Nanobody variants against an EthD domain-containing protein

Target, an EthD domain-containing protein: MGYRALMVKLISLLKRKPGTTHEEFLAYWRDIHGPLIAGSSAARYVSRYEQHPTAWPAPGSRQPEPEYDGVTIQWFESTEAFYGHMSESDFGDMIADTEKFLDTTHIVWTLTDDPAIVIAK

Starting nanobody (VHH), numbered sequentially along the chain: QVQLVETGGGLVQPGGSLRLSCTASGYTFDDLFMNWVRQAPGKGLEWLSGILIISGNAYYVDSVKGRFTISRDNAKNTLYLQMNSLQPDDTAVYFCARGLMPFVTRNNDYWGQGTQVTVSS

Predicted structure:
């Protein structure tokens, strides 16, 4: 019987709010949303939180604009921690802040288990 | 097969009340969110309310706070939405759905077929 807690990750694909630029999205995400999350009671359940801006075409590029502006990855030490995170009284406020800079009709979430390491150099 | 079936819709006068039910079959309520989402004629999907099944914590969009109440009965595998003080702009098809998170209409993996609510004098 395993007594080891499962590590879980919540991976979120984010699209900027219609009528805003990618640069506006990055600024709000980094400077307002991120600190709001980090200062929340719900953040006590998150062992690691990363904001990954999408690799963006240079200005003037002919490449099509990516569909998503960024990815968040949030680590939890267990599924219990994940549910504890969502049960905090300020969790709803954190999610509501996403409406200020995200297109919430395009947000996609998934939970992942421990990775299989295929290459480690 | 997983099915979600909504009941309790109908015609009601402004100021009236309705209670919607959503019964799941083919799976037992788990540790995710159950959500109520509506679609008014000619409009997109609107998330209204969600409940985290394990904790009972409930969340609402601002326009329905104080008027609508989400609840569940895990023994009956049933989700409820009590709707009070209904107004004509609450007219819509109401869906229940299972998903990872509240506040969004995407990423729900099971959907009911919907029940019509019409608020008209």
């Amino acid at each position: 019987m395993g007594y080891r807690a499962l590590m879980v990750k919540l991976i979120s694909l984010l699209k900027r709010k219609p009528g805003t630029t990618h640069e506006e999205f990055l600024a709000y995400w980094r400077d307002i949303h991120g600190p709001l999350i980090a200062g929340s009671s719900a953040a006590r359940y998150v062992s690691r939180y990363e904001q990954h801006p999408t690799a963006w075409p240079a200005p003037g590029s002919r490449q099509p604009e990516p569909e998503y502006d960024g990815v968040t990855i949030q680590w939890f030490e267990s599924t219990e921690a994940f549910y504890g995170h969502m049960s905090e009284s300020d969790f709803g406020d954190m999610i509501a802040d996403t409406e200020k800079f995200l297109d919430t009709t395009h947000i996609v979430w998934t939970l992942t288990d421990d990775p299989a390491i295929v290459i480690a150099k | 097969q997983v099915q979600l079936v909504e009941t309790g819709g109908g015609l009601v006068q402004p100021g009236g009340s309705l209670r919607l039910s959503c019964t799941a079959s083919g799976y037992t309520f788990d540790d995710l969110f159950m959500n109520w989402v509506r679609q008014a004629p000619g409009k997109g999907l609107e998330w209204l309310s969600g409940i985290l099944i394990i904790s009972g914590n409930a969340y609402y969009v601002d326009s329905v706070k104080g008027r609508f109440t989400i609840s569940r009965d895990n023994a009956k595998n049933t989700l409820y939405l009590q709707m009070n003080s209904l107004q004509p702009d609450d007219t819509a098809v109401y869906f229940c759905a299972r998903g990872l998170m509240p506040f969004v209409t995407r990423n729900n993996d099971y959907w009911g077929q919907g029940t019509q609510v019409t608020v008209s004098s």

All structures and binding effects described here were predicted by computation, and none was measured experimentally.

Trial 1. Y59G, in the binder's CDR2, ranked lower than the starting design, which remained the baseline. The change removed an aromatic side chain, but neither design could be placed reliably on the target, so contacts could not explain the drop.

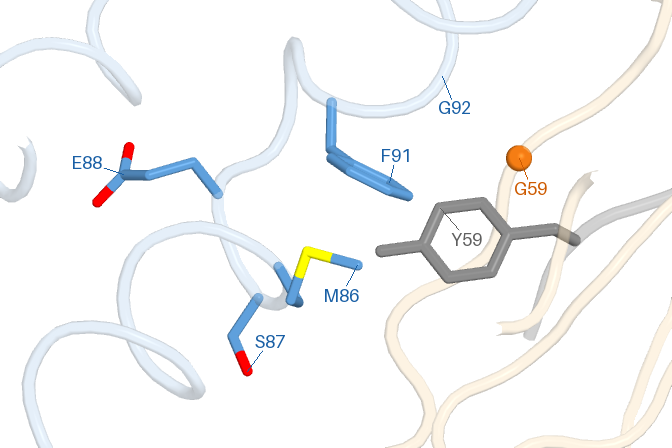
Y59G near target M86, S87, E88, F91 and G92, with the old side chain in gray, the new residue in orange and target residues in blue. The close-ups each come from a single predicted structure, whose polar contacts are dashed; only those that persist from model to model count as bonds in the text.

Trial 2. V104P, in CDR3, ranked far higher and became the baseline. The nanobody now had a well-defined pose, although P104 itself made no consistent contact with the target. Proline restricts the backbone, so it may have held the loop in a shape that presented its neighbours to the target.

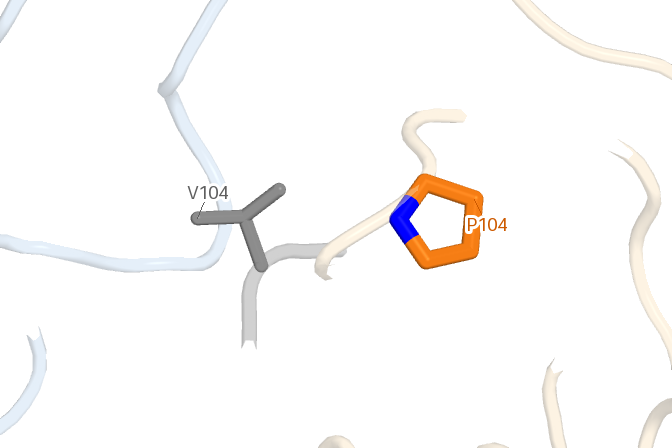
V104P, with the old binder superimposed on the new pose and no target residue near enough to draw.

Trial 3. F103R, in CDR3, was expected to hurt greatly and was dropped. F103 had rested against target I95, T98, E99, T104 and I107, whereas arginine packed only against I95 and formed a salt bridge with E99. Binder F33 also lost target F91, and P102 lost its backbone hydrogen bond to target W109. New contacts elsewhere, including a salt bridge from binder R106 to target E67, apparently could not replace the ring's broad packing.

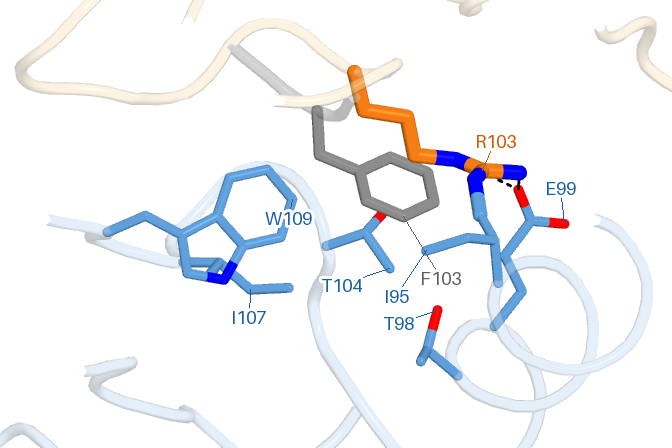
F103R among target I95, T98, E99, T104, I107 and W109.

Trial 4. With P102Q in CDR3, the design ranked far worse, so proline stayed. P102 had touched target I95 and hydrogen-bonded through its backbone to W109, while the variant had no dependable pose. Flexible, polar glutamine may have cost both nonpolar packing and loop rigidity.

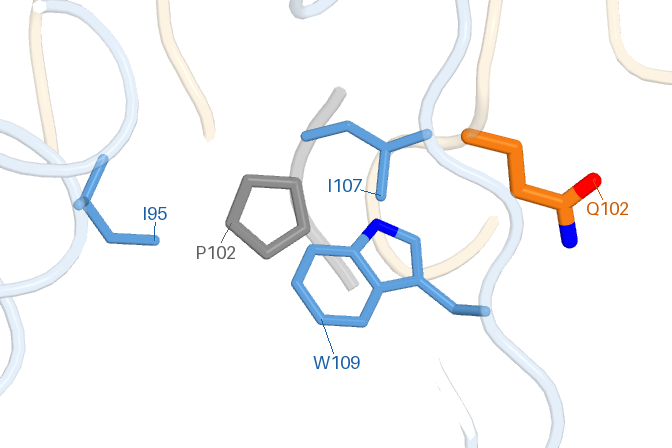
P102Q near target I95, I107 and W109, with the variant superimposed on the earlier design's pose.

Trial 5. N57S, in CDR2, ranked better and joined V104P in the baseline. N57 had hydrogen-bonded to the backbone of target S87. Serine packed against that residue instead, and binder S55 gained a hydrogen bond to it. The shorter side chain may have let the loop settle more snugly there.

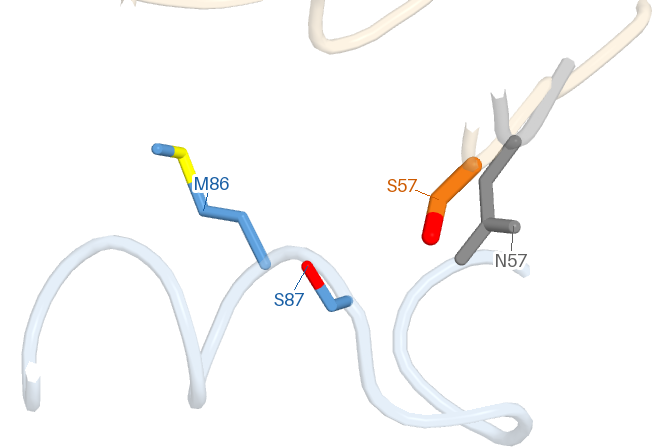
N57S beside target M86 and S87.

Trial 6. Y59D was expected to give a much weaker binder and was not kept. The CDR2 tyrosine had hydrogen-bonded to the backbones of target M86 and E88 and lain across F91, G92 and I95. Aspartate retained only G92. The pose shifted, separating binder D31 from target Y83 and binder L52 from Y83 and M86. A short, charged group probably suited this largely nonpolar patch poorly.

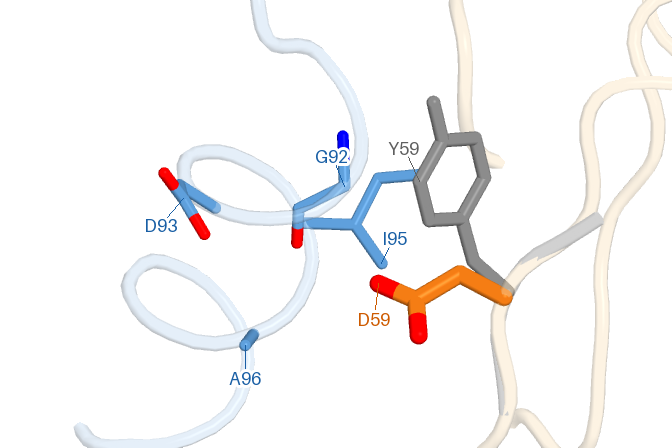
Y59D near target G92, D93, I95 and A96, with the old binder superimposed on the new pose.

Trial 7. D31E, in CDR1, ranked about the same, and the baseline kept aspartate. Both acids packed against target Y83, and the longer glutamate added a hydrogen bond to it. That bond brought no evident gain, perhaps because it merely replaced one with water.

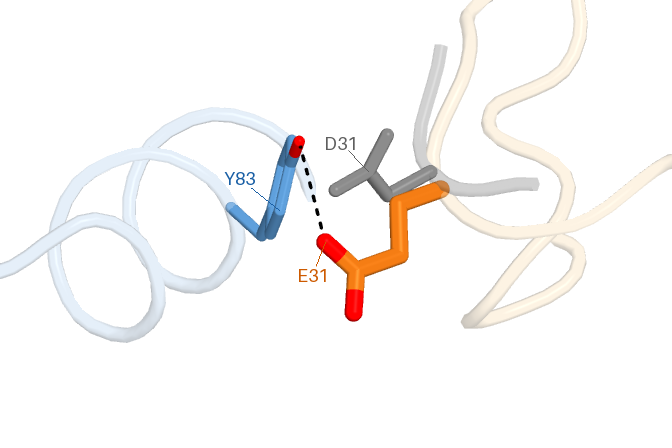
D31E beside target Y83.

Trial 8. Y59I left the ranking essentially unchanged and was not adopted. Isoleucine preserved the packing on target F91, G92 and I95 but lacked tyrosine's hydrogen bonds, and binder F103 lost target T98. Set beside glycine and aspartate, this suggested that nonpolar bulk mattered more at position 59 than the hydroxyl did.

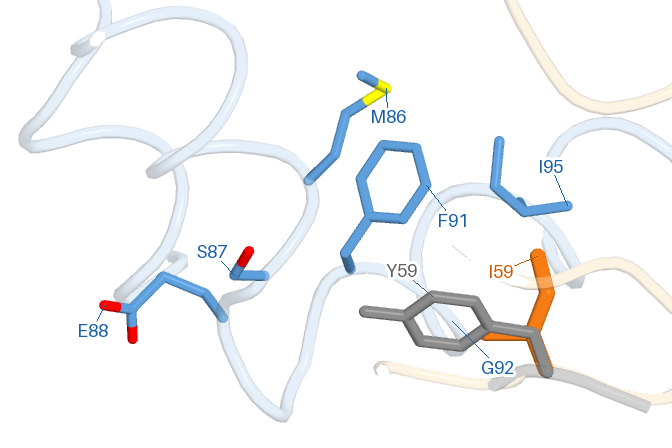
Y59I with target M86, S87, E88, F91, G92 and I95.

Trial 9. The CDR3 change L100T ranked far lower and was discarded. Leucine had nestled against target L10, F82, W109, T110 and L111, a mostly hydrophobic surface formed largely by strands. No reliable pose emerged with threonine, which was probably too short and polar to cover that surface.

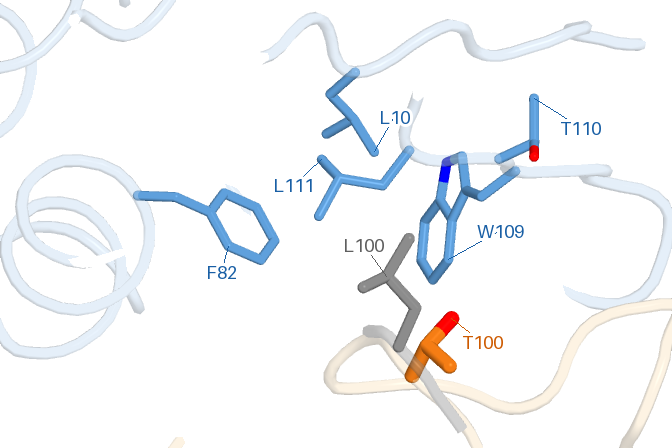
L100T among target L10, F82, W109, T110 and L111.

Trial 10. D31L ranked far worse, leaving the baseline as it was. Leucine still packed against target Y83 and added a hydrogen bond to it through the binder backbone, so the contacts did not explain the result. Since glutamate was tolerated, this CDR1 position may prefer an acidic or at least polar residue.

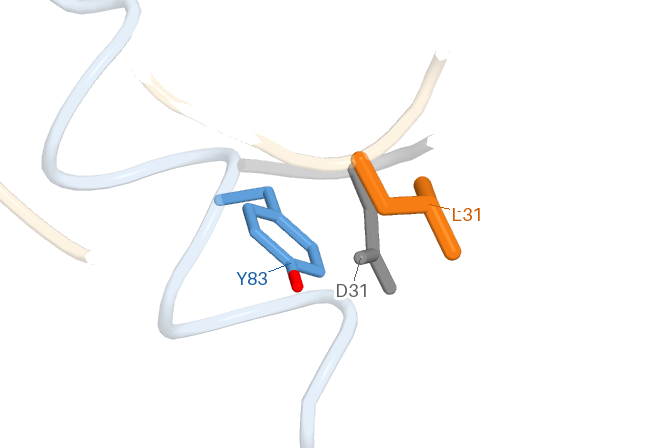
D31L beside target Y83.

Trial 11. M101G, in CDR3, was expected to help and was carried forward with V104P and N57S. Methionine had packed against target L10, F82, M86 and W109, while glycine only grazed M86 and W109. However, binder P102 traded its backbone hydrogen bond to W109 for packing, F103 also reached W109, and binder T105 met target I107. Less bulk or greater backbone freedom may have let these neighbours fit better.

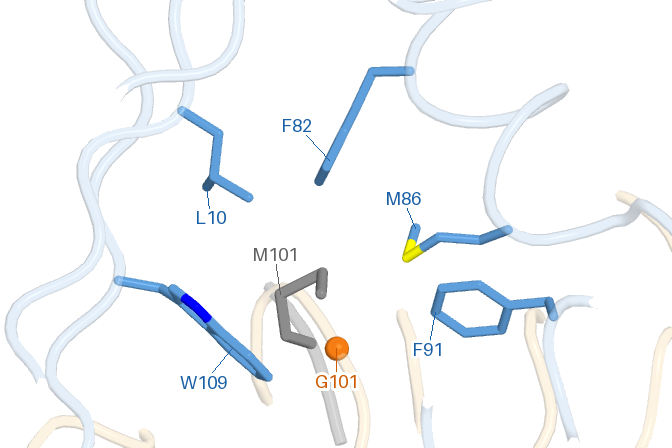
M101G with target L10, F82, M86, F91 and W109.

Trial 12. F103I ranked far lower than the new baseline and was rejected. Phenylalanine had spanned target I95, T98, E99, T104, I107 and W109, but with isoleucine the binder's placement became uncertain. Together with F103R, this suggested that the site favored a broad, flat ring and that hydrophobicity alone was insufficient.

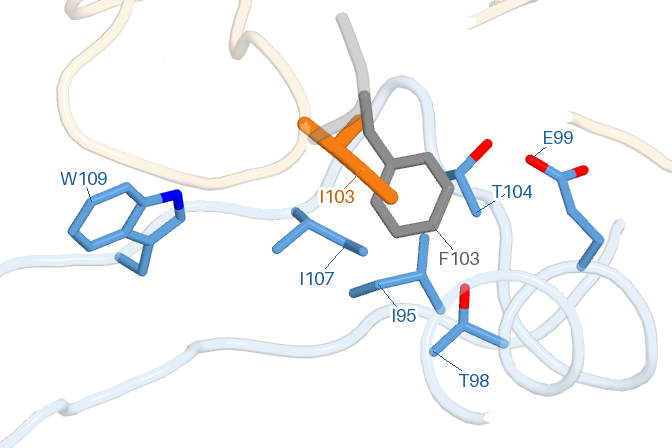
F103I among target I95, T98, E99, T104, I107 and W109.

Trial 13. A much weaker binder was expected from S57R, so serine remained. Arginine kept contact with target S87 and reached S89, and binder N108 gained target V108. Yet binder F103 and T105 both lost target W109, and R106 lost its salt bridge to target E67. The long, charged side chain in CDR2 may have disturbed the seating of CDR3.

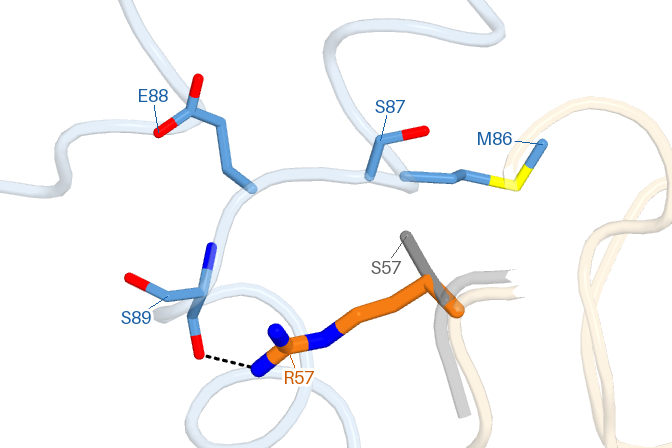
S57R near target M86, S87, E88 and S89.

Trial 14. R106Y, in CDR3, ranked worse and was set aside. Arginine had formed a salt bridge with target E67, a hydrogen bond with Y68 and backbone-to-backbone bonds with target T105 and I107, while packing against H106 and V108. Tyrosine held no lasting contact. Binder F103 also lost target W109, and binder T105 lost both I107 and W109. Arginine's charge and reach probably helped anchor this stretch of the loop.

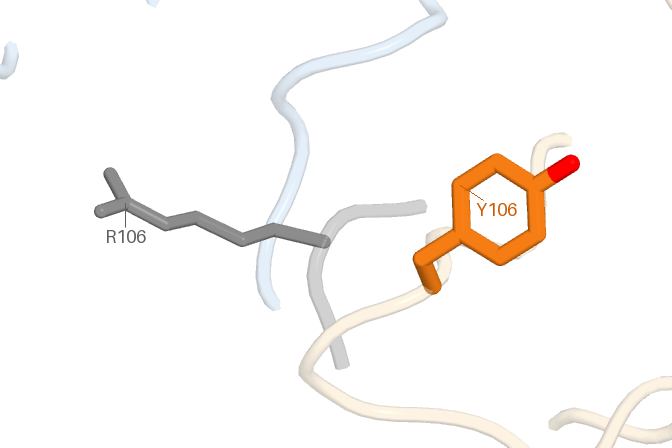
R106Y, with the old binder superimposed on the new pose and no target residue near enough to draw.

Trial 15. N107S, in CDR3, ranked about level with the baseline and was not retained. Serine kept the hydrogen bond to the backbone of target W109 and packed against W109 instead of V108. Binder R106 gained a hydrogen bond to target H106 but lost its backbone bond with target T105, and F103 lost target I107. These exchanges appeared to cancel out.

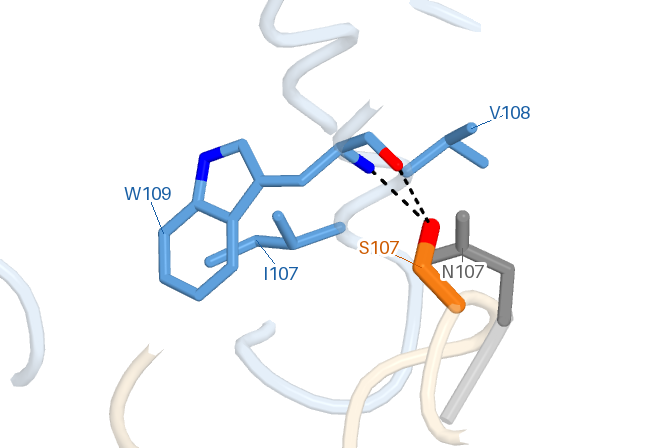
N107S beside target I107, V108 and W109.

The best design overall was N57S/M101G/V104P, which ranked far higher than the start and had a confidently predicted interface.

Final sequence: QVQLVETGGGLVQPGGSLRLSCTASGYTFDDLFMNWVRQAPGKGLEWLSGILIISGSAYYVDSVKGRFTISRDNAKNTLYLQMNSLQPDDTAVYFCARGLGPFPTRNNDYWGQGTQVTVSS

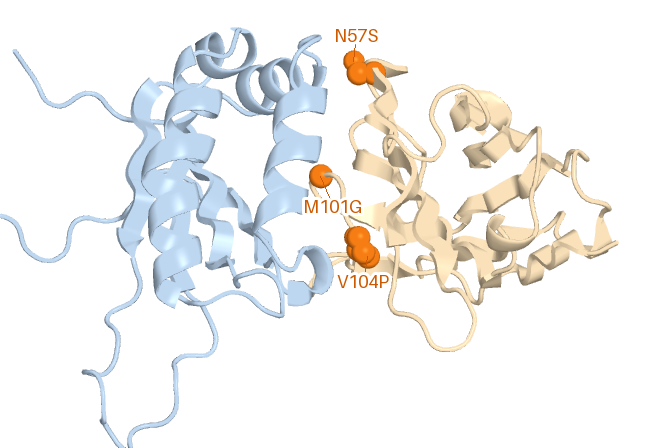
The final complex, with the target in pale blue, the binder in pale orange and the side chains that differ from the start as orange spheres.

Against this target, the predictions favor an interface carried mainly by CDR3. They call for leucine at binder position 100 against target W109, T110 and L111, proline at 102 against F91, I95 and W109, and phenylalanine at 103 between the I95 helix and W109. Arginine at 106 supplies a polar anchor to target E67 and Y68. Glycine at 101 and especially proline at 104 seem to help by shaping the loop, while 107 accepts asparagine or serine.

Outside CDR3, the predictions favor tyrosine or isoleucine at binder position 59 over target F91, G92 and I95, a small serine at 57 beside target S87, and an acidic residue at 31 beside target Y83. They argue against glycine or aspartate at 59, arginine at 57, leucine at 31, polar replacements at 100 or 102, loss of the ring at 103 and tyrosine at 106.